Side-chain swaps in a nanobody against an ABM domain protein

A glutamine sits in a loop just ahead of a strand on the target, an ABM domain-containing protein from Bacteroidota. Its amide can both give and accept hydrogen bonds, and it shares the binding site with a glutamate and a helical patch rich in phenylalanine.

Target sequence: MSIYLTVVVKAKPEHQQEIKTLLYSLPELSKKEEACIEYDVHQSIDDENTFILNEKWESVDGLDLHNDQSYSKEFFASFDKLQEQPIIYRSK

Starting nanobody sequence: QVQLVESGGGLVQAGGSLRLSCAASGFTLSINIVAWFRRAPGKEREFVAAIEWKGGSTYYADSVKGRFTISRDHAKNTVSLQMNSLRPEDTAVYYCAANLFRIPNVAAAHLYPYWGQGTRVTVSA

Backbone model:
């Protein structure tokens, strides 16, 4: 069963550009994964520190493999540069 | 990945106390929320308690409010569940679960990607 993800990321103002660069690198890397169906990143025009990730994965197993990738771990390691931990919504 | 290991389960008489511990390893600096769930024989897993790692906000199932206390220790990367005034209906395998992300419903087991193996608690009459 495929899974849709919506993730909201709020960067600290002083780290906005670094986080933007990191997040915008993820679609190209993630789409190379066999299980990745969709991966898009958008910056909020109402709050430039806010980014929205819209993802679709073929399966939970595919998503688990994605979370083990070096670029995913780099994102997880950046959470101290965020205003708060990202929120995730899972949809079908 | 995050690895979770529970400990502290055992046999206790009704009215007694136990303290469960959940040790986290791996990407522990990025943990957002840790929860305890339990599964009694023949039943589905049910939510017990959760704690936000950074903010310390706590959440409890109605059935354990006032008897159980969840806490965290940043230095040890552990979450504890102090269980007081135990009852036979608290008998279950207790599981620790975690998520790096914030989730809209902390009581929903399917939103947790990381789980421990469980520790058994038996409360005798």
């Amino acid at each position: 069963m495929s899974i849709y993800l919506t993730v909201v990321v709020k960067a600290k103002p002083e780290h906005q550009q670094e986080i933007k660069t990191l997040l915008y690198s993820l679609p190209e890397l993630s789409k190379k994964e066999e299980a990745c169906i969709e991966y898009d990143v958008h910056q909020s025009i109402d709050d430039e520190n806010t980014f929205i990730l819209n993802e679709k994965w073929e399966s939970v197993d595919g998503l688990d493999l994605h979370n083990d990738q070096s670029y995913s771990k780099e994102f997880f390691a950046s959470f101290d540069k965020l205003q708060e931990q990202p929120i995730i919504y899972r949809s079908k | 990945q995050v690895q979770l290991v529970e400990s502290g389960g055992g046999l206790v008489q009704a009215g007694g106390s136990l303290r469960l511990s959940c040790a986290a390893s791996g990407f522990t600096l990025s943990i957002n929320i840790v929860a305890w769930f339990r599964r009694a024989p023949g039943k589905e897993r049910e939510f017990v308690a959760a704690i936000e790692w950074k903010g310390g906000s706590t959440y409890y199932a109605d059935s354990v409010k006032g008897r159980f206390t969840i806490s965290r220790d940043h230095a040890k990367n552990t979450v504890s569940l102090q269980m007081n005034s135990l009852r036979p209906e608290d008998t279950a395998v207790y599981y620790c679960a975690a998520n790096l992300f914030r989730i809209p419903n902390v009581a929903a087991a399917h939103l947790y990607p990381y789980w421990g193996q469980g520790t058994r608690v038996t409360v005798s009459a």

The structures here are computed rather than measured, as is every verdict on whether a swap helps, hurts or leaves binding alone. Residues are numbered sequentially along each chain, with no antibody numbering scheme, which makes that glutamine target Q85. Each step makes one swap in the baseline, the best binder so far, and is compared with it.

Problem. For binding to the target, is L100→V in the binder's CDR3 an upgrade or a downgrade?

Solution. A predicted downgrade. The leucine rests against target F76 while its backbone hydrogen-bonds to target Q85. The valine variant cannot be placed reliably, but a shorter side chain that branches near the backbone plausibly reaches the ring less well. Leucine stays.

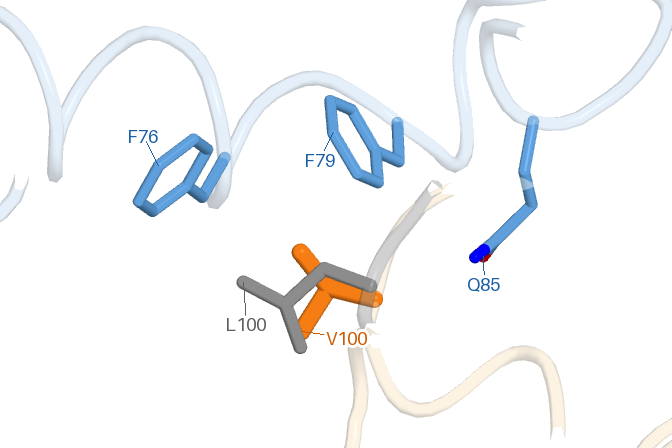
Binder L100→V beside target F76, F79 and Q85, with the old side chain in gray, the new one in orange and target residues in blue. Dashes in these pictures mark polar contacts in a single prediction; the text goes by what most predictions agree on, which may be fewer bonds.

Problem. What happens to affinity when F101→I is introduced into CDR3?

Solution. Predicted affinity falls sharply. The phenylalanine nestles among target V7, F75, F76, F79, P86 and I88, a hydrophobic pocket between helix and strands. Isoleucine yields no trustworthy model of the complex. Since it too is hydrophobic, the pocket probably needs the size and flat shape of the ring, which is kept.

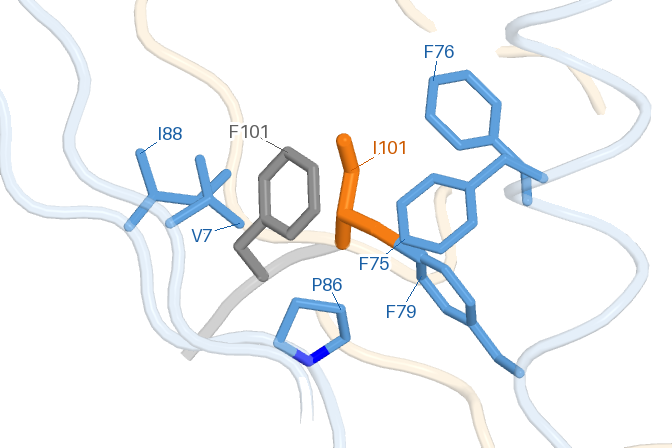
Binder F101→I among target V7, F75, F76, F79, P86 and I88.

Problem. What does S30→F in CDR1 do to the strength of the complex?

Solution. It is predicted to weaken it greatly. The serine lies against target F79, hydrogen-bonds to the backbone of target F76, and bonds through its own backbone to target Q85. The variant's placement is uncertain, but phenylalanine lacks the hydroxyl and is probably too bulky to sit so near the helix. Serine stays.

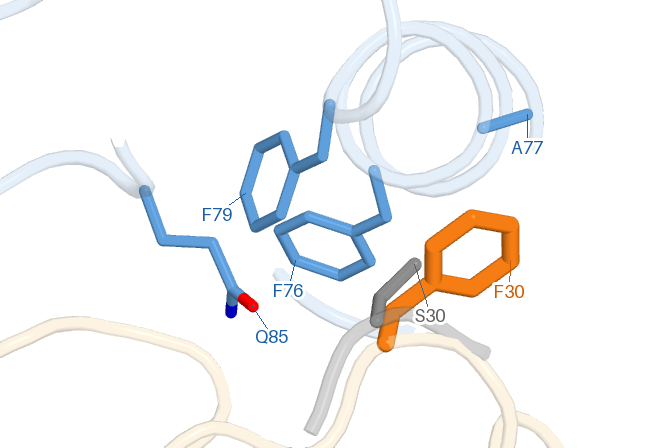
Binder S30→F with target F76, A77, F79 and Q85.

Problem. Classify binding after R102→Q in CDR3 as increased, decreased or unchanged.

Solution. Decreased, by prediction. The arginine forms a salt bridge with target E84 and lies along target Q85 and I87, while its backbone pairs with that of target P86 and I88. Glutamine gives no dependable bound structure. It is neutral, so losing the salt bridge is a likely cost, and the swap is dropped.

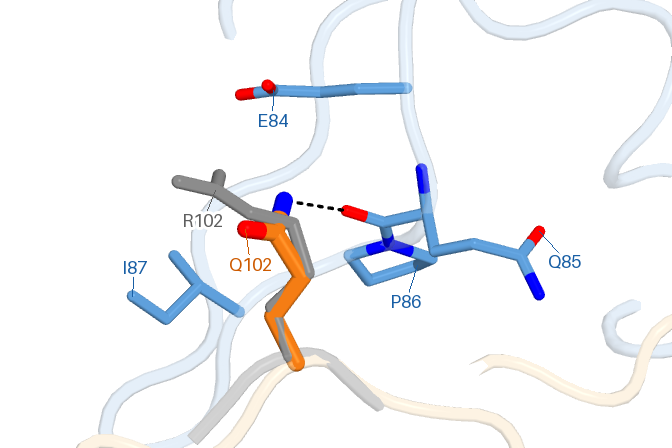
Binder R102→Q with target E84, Q85, P86 and I87.

Problem. How does binding shift, if at all, with the binder's R102→K variant?

Solution. Computed binding shifts downward. Lysine keeps the positive charge that suits target E84, yet how this variant sits is unresolved. Charge alone seems insufficient: arginine's longer reach and flat, hydrogen-bonding guanidinium group may matter too. The baseline stands.

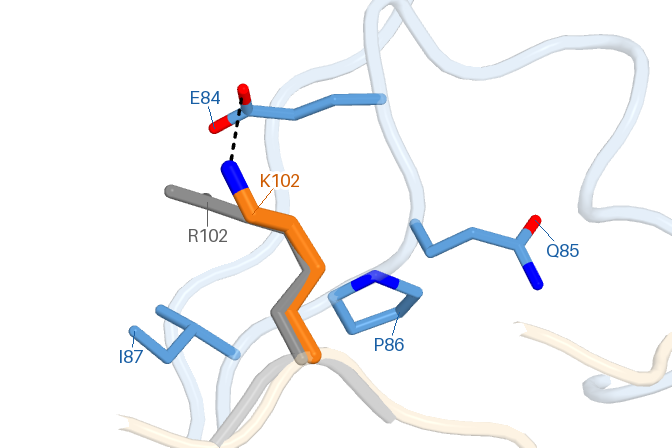
Binder R102→K with target E84, Q85, P86 and I87.

Problem. What is the expected binding outcome of R102→S in the binder?

Solution. Probably much diminished binding. No convincing complex emerges. Serine offers neither a charge for target E84 nor a long chain to lay along target Q85 and I87, which may be why it costs more than glutamine or lysine. Arginine stays.

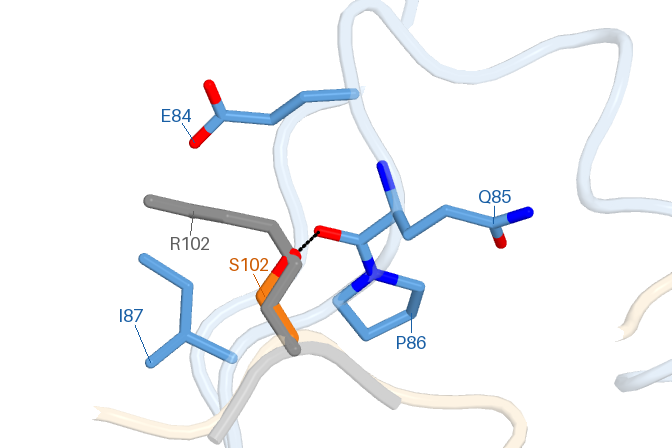
Binder R102→S with target E84, Q85, P86 and I87.

Problem. Is H110→G in CDR3 an upgrade or a downgrade for binding?

Solution. A large predicted upgrade. The histidine only grazes target R90, whereas the glycine's backbone hydrogen-bonds to it. With no side chain and more freedom to bend, glycine probably lets the loop approach the arginine. G110 enters the baseline.

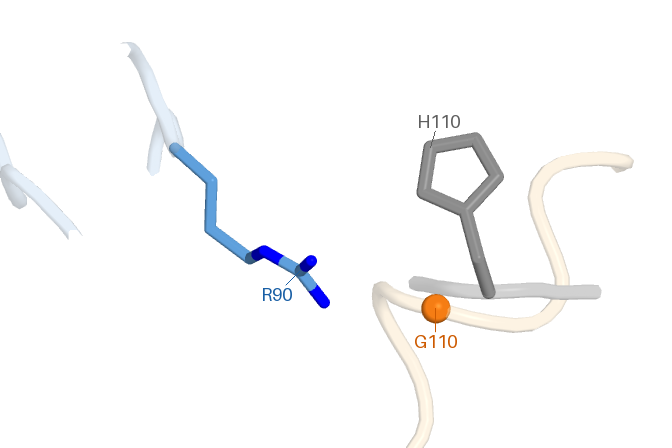
Binder H110→G with target R90.

Problem. What happens to affinity when N99→Y is introduced into CDR3?

Solution. Modelled affinity falls steeply. The asparagine makes only glancing contact with target I88, and the tyrosine variant has no reliable placement. So faint a contact does not explain the loss, though a large ring might crowd the base of the loop. Asparagine stays.

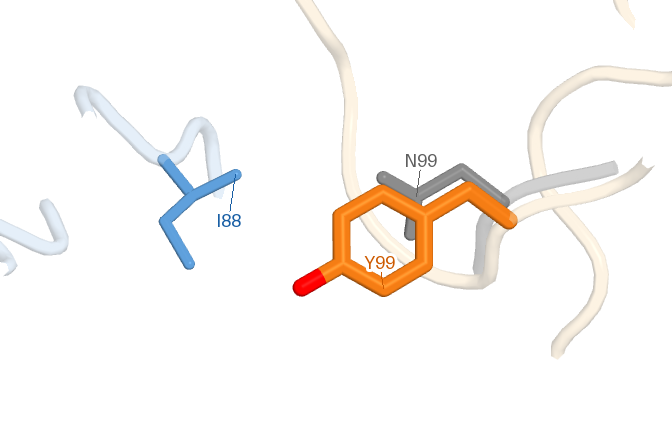
Binder N99→Y with target I88.

Problem. What does L100→F in CDR3 do to the strength of the complex?

Solution. Nothing notable is predicted. Phenylalanine preserves leucine's contact with target F76 and the backbone hydrogen bond to target Q85, and also reaches target F79. Together with the valine step, this suggests that the position needs hydrophobic reach and that leucine already has enough. The baseline keeps leucine.

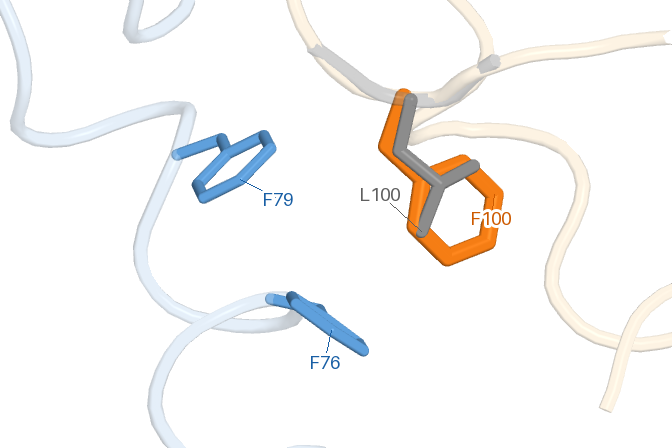
Binder L100→F with target F76 and F79.

Problem. Classify binding after N99→R in CDR3 as increased, decreased or unchanged.

Solution. Greatly decreased, by prediction. Asparagine just brushes target I88, and arginine leaves the bound arrangement in doubt. Like tyrosine, it may disturb a part of the loop fitted to a small amide. The swap is discarded.

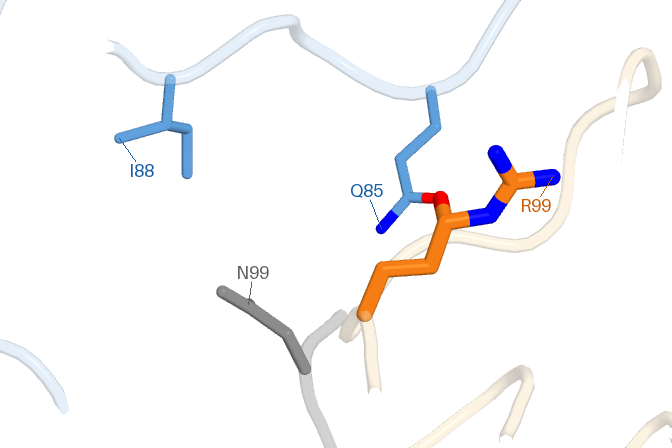
Binder N99→R with target Q85 and I88.

Problem. How does binding shift, if at all, with I31→Y in CDR1?

Solution. Predicted binding hardly shifts. Isoleucine and tyrosine both merely skim target Q85, so the position appears to have room for a ring without gaining from one. Isoleucine stays.

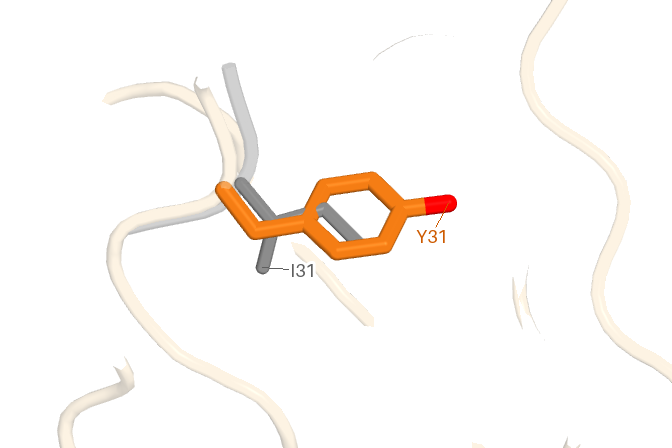
Binder I31→Y, with no target residue near enough to draw.

Problem. What is the expected binding outcome of R102→F in CDR3?

Solution. Probably far weaker binding. The variant cannot be positioned with confidence. Phenylalanine is large, but it cannot form the salt bridge to target E84, and its rigid ring may fit poorly where arginine runs along target Q85 and I87. Arginine is retained.

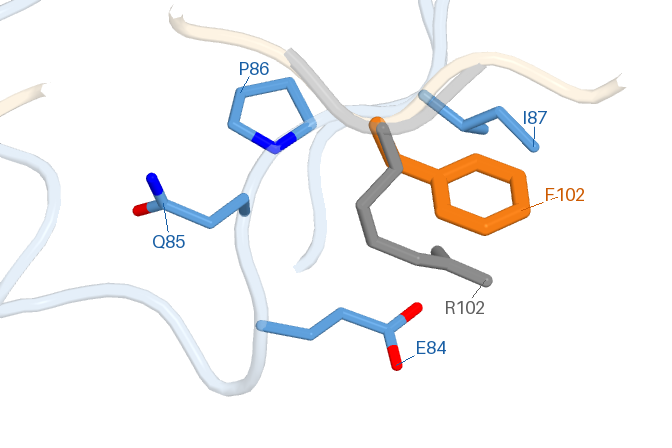
Binder R102→F laid onto the earlier design's pose, with target E84, Q85, P86 and I87.

Problem. Is N32→S in CDR1 an upgrade or a downgrade for binding?

Solution. A predicted upgrade. Both side chains sit against target Q85, and the new contacts arise elsewhere: binder K54 in CDR2 gains a hydrogen bond to that glutamine, and binder R102 gains one to its backbone. The smaller serine may allow these neighbours to close in. S32 joins G110 in the baseline.

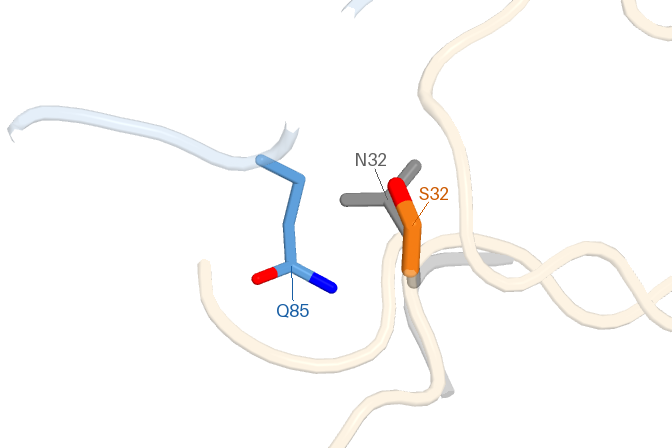
Binder N32→S with target Q85.

Problem. What happens to affinity when I33→S is introduced into CDR1?

Solution. Computed affinity drops a long way. Neither residue keeps a steady contact with the target. Yet binder K54 loses its hydrogen bond to target Q85, and binder R102 loses both its packing against target E84 and its bond to the backbone of target Q85. The hydrophobic isoleucine probably supports the binding loops from within, and it is kept.

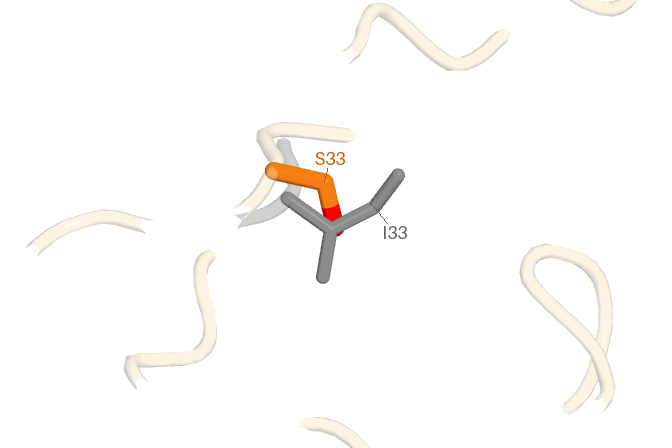
Binder I33→S, with no target residue close enough to show.

Problem. What does P104→H in CDR3 do to the strength of the complex?

Solution. It weakens the modelled complex. Both residues lean on target Y89, so the contacts do not explain the difference. Proline restricts the backbone and may help hold the loop in its binding shape. It stays.

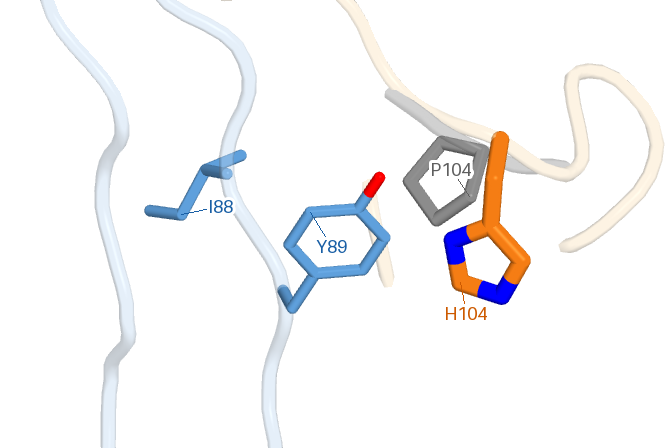
Binder P104→H with target I88 and Y89.

Problem. Classify binding after F27→Y in CDR1 as increased, decreased or unchanged.

Solution. Decreased, as computed. In the baseline the phenylalanine lies across target K73, F76 and A77 on the helix, while tyrosine keeps only the contact with K73. Its added hydroxyl needs room and a polar partner, and may push the ring out of place. Phenylalanine stays.

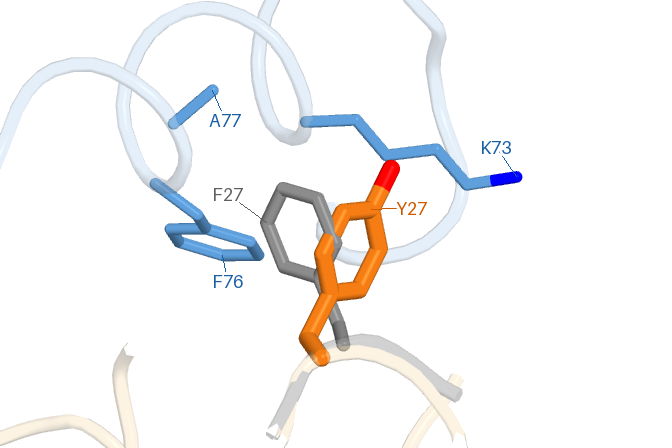
Binder F27→Y with target K73, F76 and A77.

Problem. How does binding shift, if at all, with G110→S in CDR3?

Solution. It is predicted to shift downward. Glycine's backbone hydrogen bond to target R90 gives way to a faint touch, much as with histidine. Even a small side chain appears to hinder the backbone geometry behind that bond, so glycine remains.

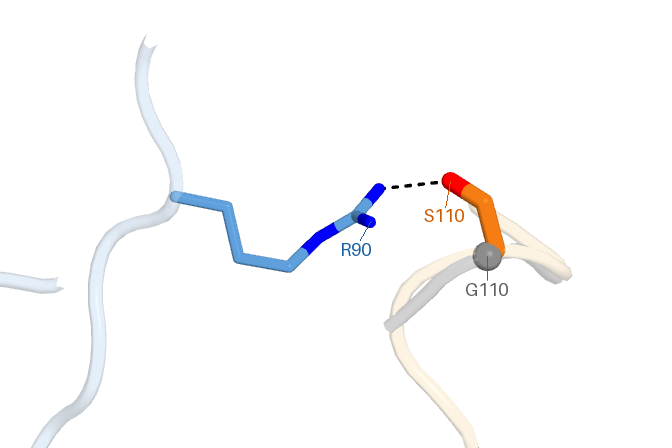
Binder G110→S with target R90.

Problem. What is the expected binding outcome of N99→V in CDR3?

Solution. Probably much diminished binding. Asparagine's light touch on target I88 goes, valine makes no lasting target contact, and binder F101 loses its contact with target F75. Valine is compact, so bulk alone cannot account for all the losses at this position. Asparagine's shape and polarity may help set the loop that presents F101, and it is retained.

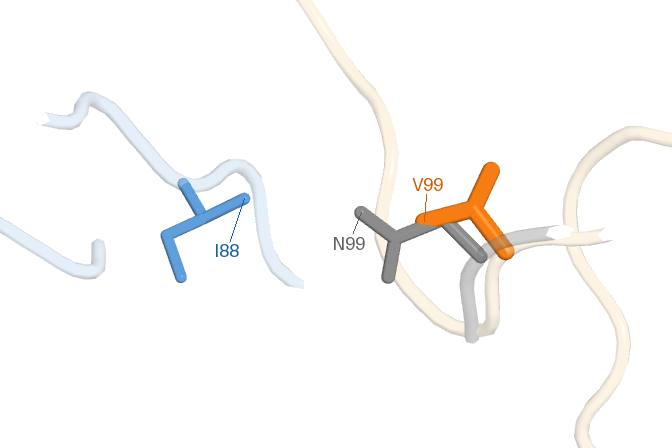
Binder N99→V with target I88.

Problem. Is L111→A in CDR3 an upgrade or a downgrade for binding?

Solution. A predicted upgrade. Leucine presses against target R90, whereas alanine scarcely reaches it, so the contacts do not explain the gain. Trimming the side chain might ease crowding beside the hydrogen bond from binder G110. A111 is carried forward.

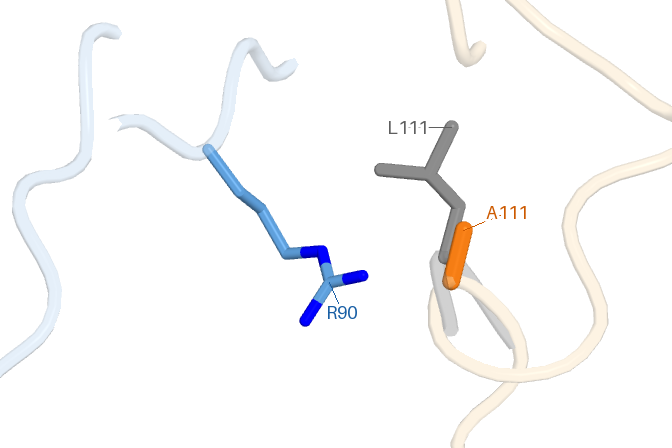
Binder L111→A with target R90.

The best design overall carries N32→S/H110→G/L111→A. Its predicted binding is far better than that of the start, and its interface is modelled with confidence.

Final nanobody sequence: QVQLVESGGGLVQAGGSLRLSCAASGFTLSISIVAWFRRAPGKEREFVAAIEWKGGSTYYADSVKGRFTISRDHAKNTVSLQMNSLRPEDTAVYYCAANLFRIPNVAAAGAYPYWGQGTRVTVSA

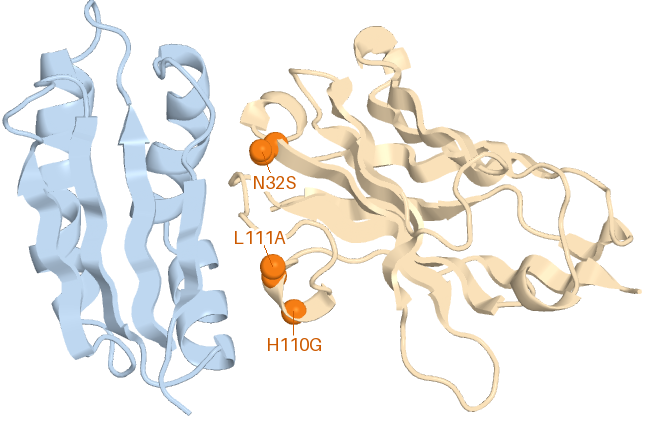
The whole final complex, with the target in pale blue, the binder in pale orange and the side chains changed by N32→S/H110→G/L111→A as orange spheres.

Against this target, the predictions favor an interface centred on the binder's CDR3. An aromatic F101 fills the hydrophobic pocket, and R102 pairs its charge with target E84 and its backbone with target P86 and I88. Beside them, binder position 100 suits leucine or phenylalanine against target F76, and binder position 104 suits proline against target Y89. Near target R90, small residues are favored: glycine at binder position 110 for its backbone hydrogen bond, and alanine at 111.

In the binder's CDR1, the predictions favor phenylalanine at 27 and serine at 30 against the target helix. They also favor serine at 32, which joins binder S30, K54, L100 and R102 around target Q85. Binder position 31 accepts either isoleucine or tyrosine.

The binder swaps they disfavor add bulk at 30, a hydroxyl at 27 or a side chain at 110, shorten L100, remove the ring of F101, or replace R102, even with lysine. They also favor leaving binder I33 and N99 alone, since both have little or no contact with the target yet appear to hold the contacting residues in place.